The target was a bacterial (2Fe-2S) ferredoxin domain-containing protein.

Target sequence: MPKPKYHVIVCTTTRPPGNPRGSCGEKGSKELVPAFFAEMEKRELFGQILVTESSCLGPCPIGATVVVYPDGTWYKGVKPADVAEIMEEHISNGRPVKRLAIPEEMWG

Starting antibody Fv, numbered sequentially along each chain: VH: QVQLVQSGAEVKKPGSSVKVSCKASGYTSDFYAFHWVRQAPGQGLEWIGVIYPVTDKTAYNQKFKGRATITADKSTSTAYMELSSLRSEDTAVYYCARTDFFYDYGGDYMDVWGQGTLVTVSS VL: QIQLTQSPSSLSASVGDRVTITCSASSSVSNVYWYQQKPGKAPKAWIYKTSNLESGVPSRFSGSGSGTDYTLTISSLQPEDFATYYCQQNDYGPSTFGGGTKVEIK

All structures and changes in binding described here were computational predictions, not laboratory measurements.

Against the starting sequence, heavy-chain V54H was predicted to give a poorer binder. Val54, in CDR-H2, had rested against target Ile62 and Met106. The variant could not be placed reliably on the target, so its contacts were unknown, but a larger, polar imidazole probably suited this nonpolar patch less well. The starting sequence remained the parent sequence.

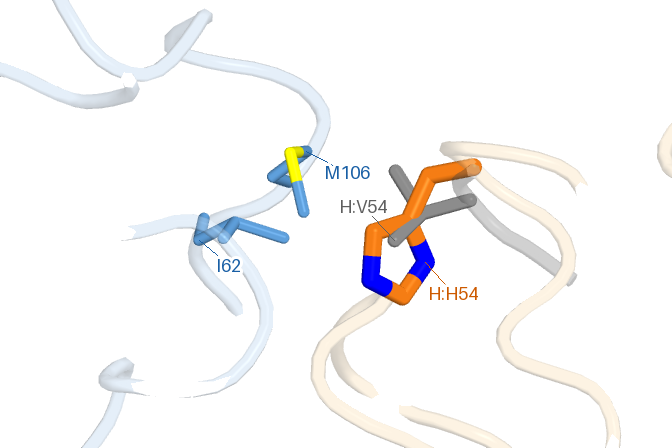
Heavy-chain V54H, with the old side chain in gray, the new one in orange, and target Ile62 and Met106 in blue. Dashes in these pictures mark polar contacts in a single prediction; the discussion ignores those that don't recur across predictions.

After heavy-chain D30L, the predicted affinity was about the same, and the edit was not kept. Both residues at this CDR-H1 position lay against target Met106 and formed a backbone-to-backbone hydrogen bond with it. Such a bond needs no particular side chain, which may explain the tolerance.

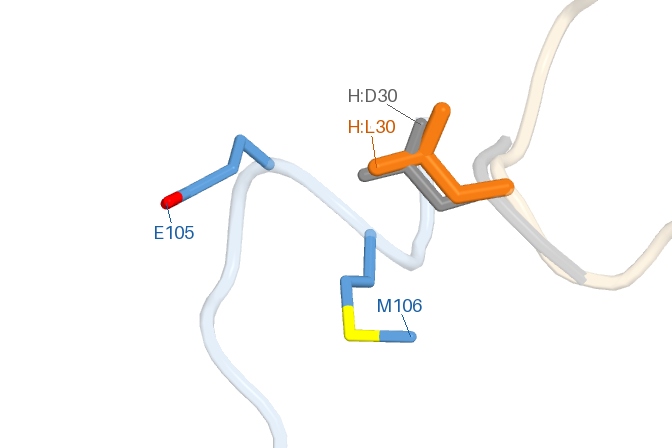
Heavy-chain D30L beside target Glu105 and Met106.

Light-chain D91Y, in CDR-L3, improved modelled binding. Tyr91 preserved the backbone hydrogen bond to target Asn19 and added contact with target Pro16. Aromatic rings stack well against proline, and this plausibly outweighed the loss of a backbone bond between light-chain Gly93 and target Gly18. This design became the parent sequence.

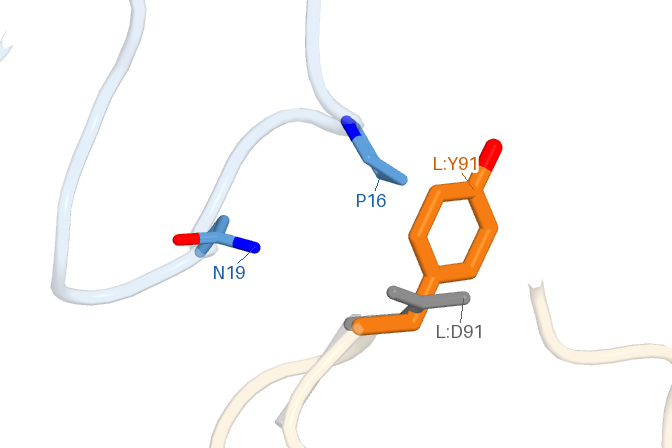
Light-chain D91Y beside target Pro16 and Asn19.

Relative to the new parent sequence, heavy-chain F31W with light-chain Y91E was predicted to leave binding essentially unchanged. In CDR-H1, Trp31 retained the contacts of Phe31 with target Ile102, Met106 and Trp107, extended to Pro59 and Ile62, and hydrogen-bonded to the Met106 backbone. Light-chain Glu91 still engaged target Pro16 and Asn19. The edits may each have been neutral or may have offset one another, and neither was kept.

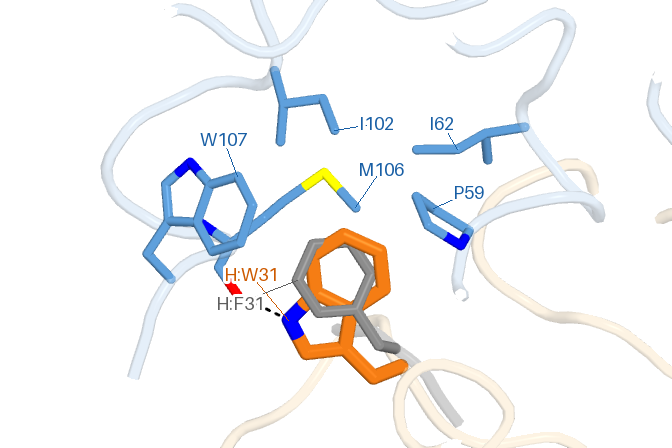
Heavy-chain F31W among target Pro59, Ile62, Ile102, Met106 and Trp107.

After heavy-chain D30L and D104E, the computed affinity stayed about level. Leu30 again preserved the interactions with target Met106. In CDR-H3, Asp104 had formed a salt bridge with target Arg15 and touched Cys56, whereas Glu104 made no lasting contact, suggesting that those interactions contributed little in this setting. The parent sequence was retained.

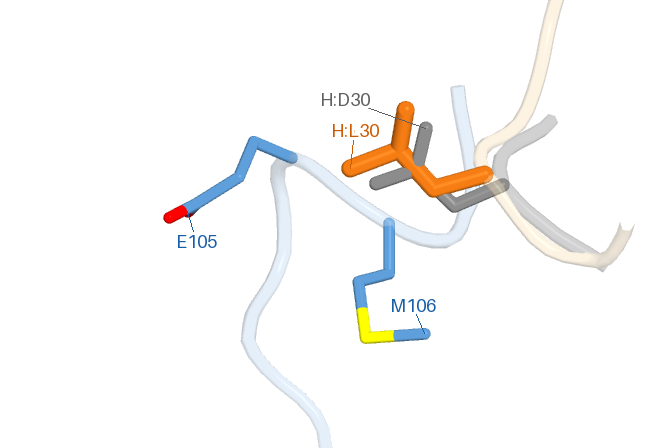
Heavy-chain D30L with target Glu105 and Met106.

Heavy-chain D30M with light-chain N90T made no appreciable difference to predicted binding, and both were dropped. Met30 met target Met106 as the aspartate had, and Thr90, in CDR-L3, kept the backbone hydrogen bond to target Asn19. Both positions appeared to act largely through their main chain.

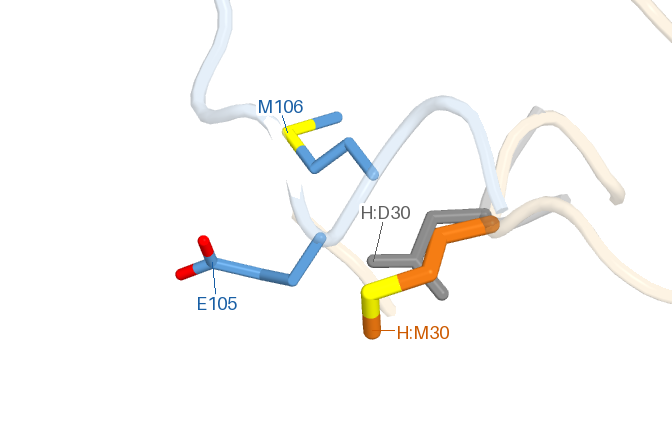
Heavy-chain D30M beside target Glu105 and Met106.

Compared with the parent sequence, heavy-chain T28Y and F31Q with light-chain G93T were predicted to yield a weaker binder. In CDR-H1, Tyr28 lost the threonine's marginal contact with target Gly108. Gln31 only grazed target Met106, Trp107 and Gly108, whereas Phe31 had nestled against Ile102, Met106 and Trp107, and the neighbouring backbone bond from heavy-chain Asp30 disappeared. Light-chain Thr93 made firmer contact than the glycine had, bonding to the target Gly18 backbone and meeting Pro20. Loss of the hydrophobic ring at heavy-chain position 31 was a plausible cause, although it was not isolated. None of the edits was kept.

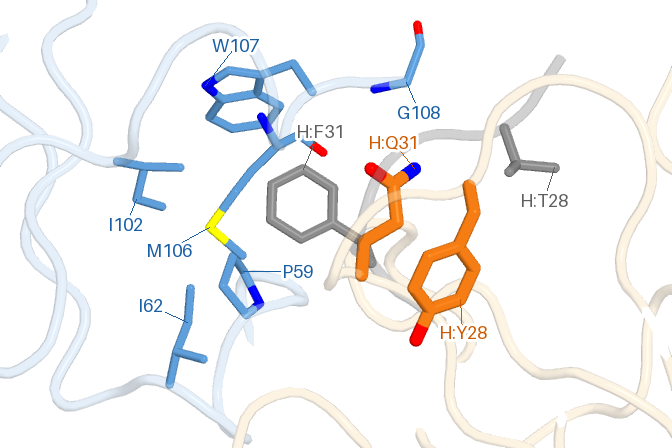
Heavy-chain F31Q and T28Y with target Pro59, Ile62, Ile102, Met106, Trp107 and Gly108.

After heavy-chain F31L and F101W, the expected affinity was lower, and the pair was discarded. Of the phenylalanine's target partners, Leu31 retained only Met106. Trp101, in CDR-H3, kept the interactions with target Arg21, Pro59 and Pro61 and spread onto Ile62 and Met106. Meanwhile, heavy-chain Asp30 lost its hydrogen bond to target Met106, and heavy-chain Val54 and Phe102 lost contact with target Met106 and Trp74, respectively. The leucine may have underfilled its site, or the tryptophan may have displaced its neighbours.

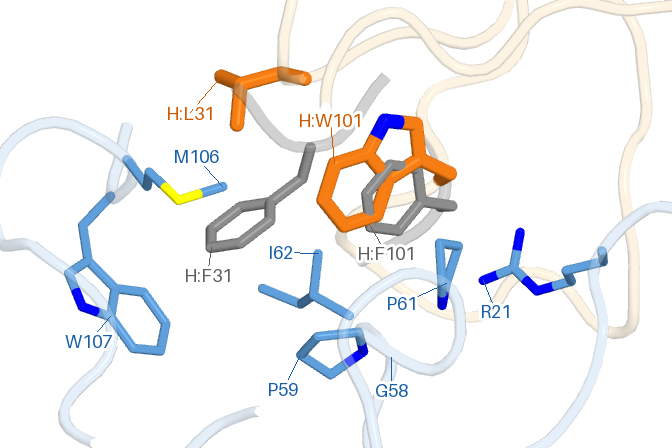
Heavy-chain F101W and F31L with target Arg21, Gly58, Pro59, Pro61, Ile62, Met106 and Trp107.

Heavy-chain D30I with light-chain Y91A impaired modelled binding and was not carried forward. Ile30 preserved the interactions with target Met106. Ala91 kept the backbone bond to target Asn19 but no longer reached Pro16, and contacts shifted elsewhere, with heavy-chain Phe101 and Phe102 both leaving target Pro59. Because heavy-chain position 30 had tolerated other nonpolar residues, the alanine was the likelier cause.

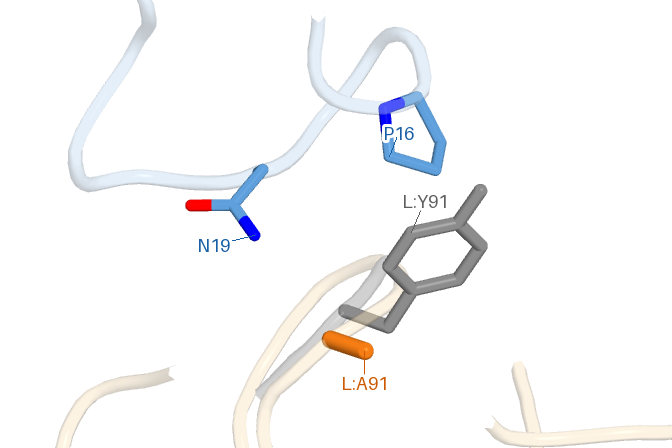
Light-chain Y91A beside target Pro16 and Asn19.

Against the parent sequence, heavy-chain F102V with Y105D, both in CDR-H3, was predicted to give a better binder. Val102 gave up the ring's contacts with target Pro59, Trp74 and Trp107. Asp105, replacing a tyrosine with no persistent contact, hydrogen-bonded to target Thr13 and the Cys56 backbone. These polar interactions may have outweighed the lost packing, but this design alone could not separate the edits. Both entered the parent sequence.

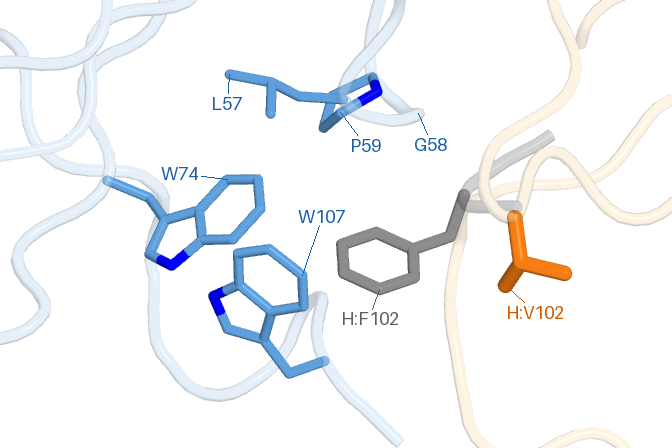
Heavy-chain F102V with target Leu57, Gly58, Pro59, Trp74 and Trp107.

After heavy-chain V54I and D104E with light-chain S95Y, the predicted affinity was higher. Val54 had by then touched only target Ile62, and the longer Ile54 also reached Met106. Glu104 kept the aspartate's backbone hydrogen bond to target Arg15. In CDR-L3, Tyr95 lay against target Pro20, where the serine had made no stable contact. Added nonpolar contact was a reasonable explanation, although no single edit could be credited. All three were carried forward.

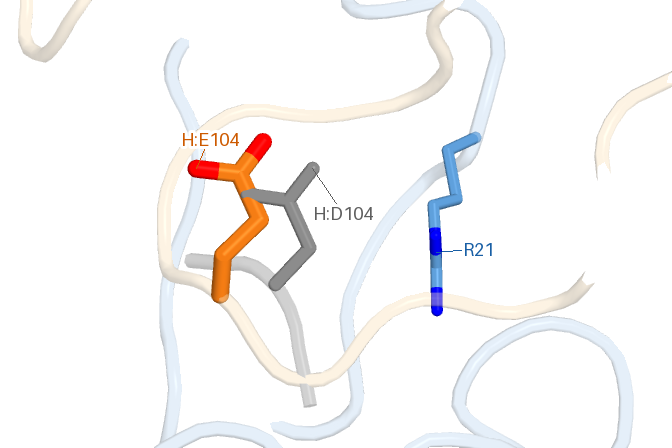
Heavy-chain D104E beside target Arg21.

Light-chain Y95K sharply impaired computed binding, so Tyr95 was retained. Lys95 still touched target Pro20, but heavy-chain framework residue Trp47 lost its contact with that proline, and heavy-chain Gly106 lost its backbone bonds to target Arg15 and Asn19. A flexible, charged chain was probably a poor substitute for a ring against proline, and its charge may also have been unfavorable near target Arg21.

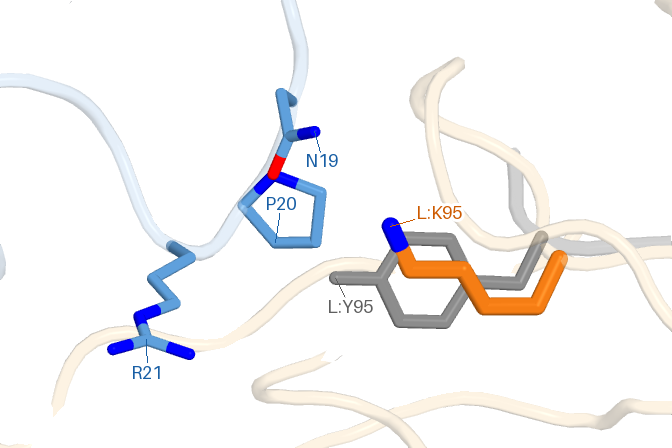
Light-chain Y95K with target Asn19, Pro20 and Arg21.

Relative to the parent sequence, heavy-chain F101E and D105F with light-chain G93W were predicted to give a far poorer binder. Previously, Phe101 had covered target Gly58 and Pro61, the Asp105 backbone had bonded to target Arg15, and Gly93 had just brushed target Gly18, Asn19 and Pro20. The variant had no reliable bound arrangement, so contacts could not explain the result. A charge on a nonpolar surface and crowding by the new rings were both possible causes. The edits were discarded.

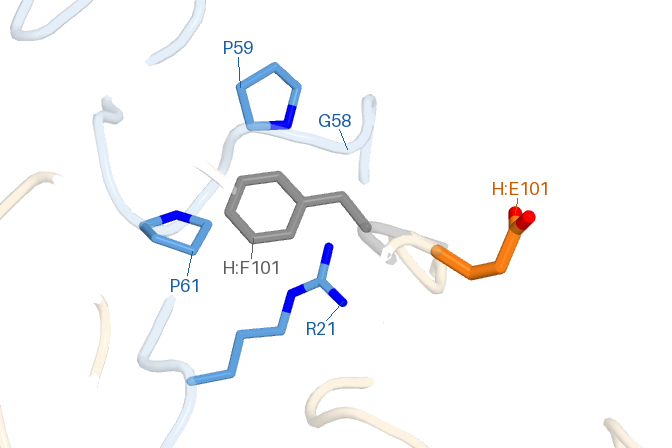
Heavy-chain F101E, with the variant laid onto the earlier design's pose, beside target Arg21, Gly58, Pro59 and Pro61.

After heavy-chain F101A and D108E, the modelled affinity was lower, and the parent sequence stood. Ala101 lost the contacts with target Gly58 and Pro61. Glu108, also in CDR-H3, preserved the salt bridge to target Arg21 and additionally lay along that residue. Removal of the ring was therefore the likelier cause, although neither edit was tested alone.

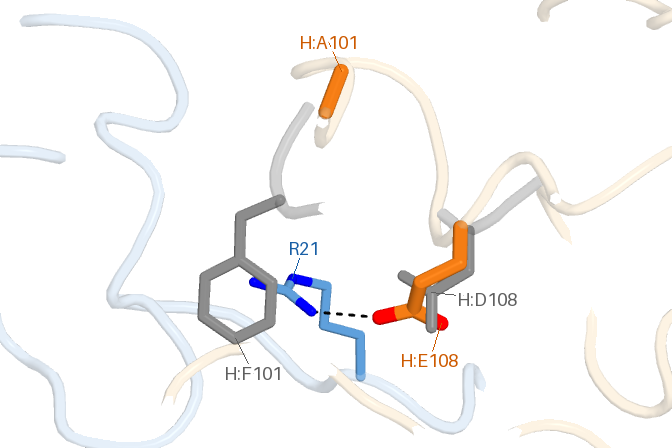
Heavy-chain F101A and D108E beside target Arg21, with the old binder laid onto the new pose.

Heavy-chain V102F improved predicted binding and was kept. Val102 had offered only a backbone hydrogen bond to target Arg21. The restored phenylalanine settled against target Gly58, Pro59, Trp74 and Trp107, a surface well suited to an aromatic ring, while the heavy-chain Glu104 backbone now bonded to target Arg21. This suggested that the earlier gain from F102V with Y105D had come from the aspartate, although the surrounding sequence had since changed.

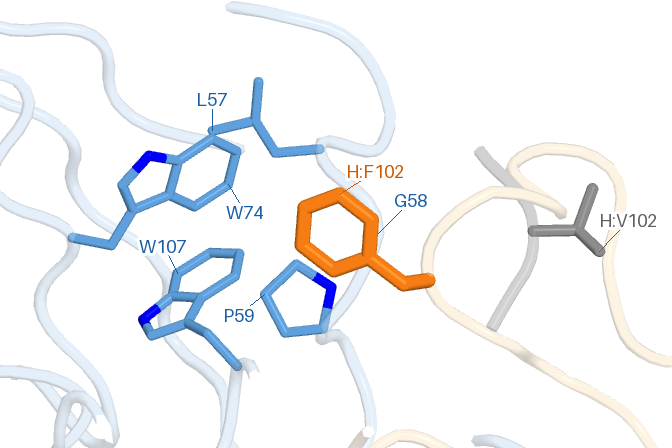
Heavy-chain V102F with target Leu57, Gly58, Pro59, Trp74 and Trp107, the old binder laid onto the new pose.

This design was the best of the series, with a confidently modelled interface and far better predicted binding than the starting sequence. It carried heavy-chain V54I, D104E and Y105D and light-chain D91Y and S95Y.

Final sequence: VH: QVQLVQSGAEVKKPGSSVKVSCKASGYTSDFYAFHWVRQAPGQGLEWIGVIYPITDKTAYNQKFKGRATITADKSTSTAYMELSSLRSEDTAVYYCARTDFFYEDGGDYMDVWGQGTLVTVSS VL: QIQLTQSPSSLSASVGDRVTITCSASSSVSNVYWYQQKPGKAPKAWIYKTSNLESGVPSRFSGSGSGTDYTLTISSLQPEDFATYYCQQNYYGPYTFGGGTKVEIK

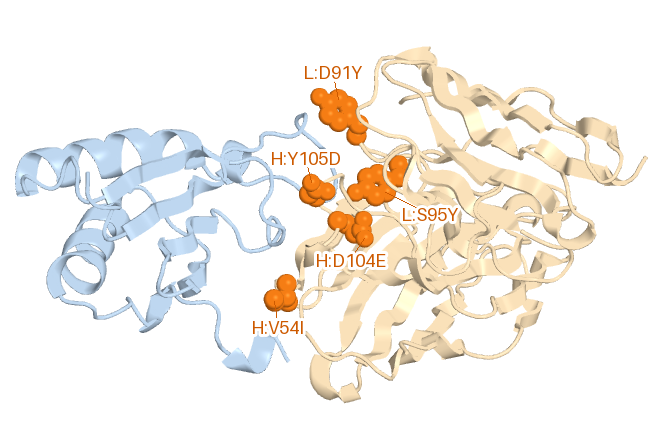
The whole final complex, with the target in pale blue, the binder in pale orange and the side chains that differ from the start as orange spheres.

Overall, the predictions favored aromatic and other nonpolar side chains over the target's proline-containing loops and its helical Met106 and Trp107. On the heavy chain, this meant Phe101 against target Pro59 and Pro61, Phe102 against target Pro59, Trp74 and Trp107, an aromatic residue at position 31 against target Met106 and Trp107, and an aliphatic one such as Ile54 against target Ile62 and Met106. On the light chain, it meant Tyr91 beside Tyr92 on target Pro16, and Tyr95 on target Pro20.

Around this core, the favored designs had an acidic heavy-chain residue 108 paired with target Arg21, an aspartate at heavy-chain position 105, and backbone hydrogen bonds to target Arg15, Asn19, Arg21 and Met106. Heavy-chain position 30 and light-chain position 90 appeared to tolerate other side chains. The predictions disfavored histidine at heavy-chain position 54 and, strongly, lysine at light-chain position 95. With less certainty, because those edits came in combinations, they also disfavored smaller or polar replacements for heavy-chain Phe31 and Phe101, and alanine at light-chain position 91.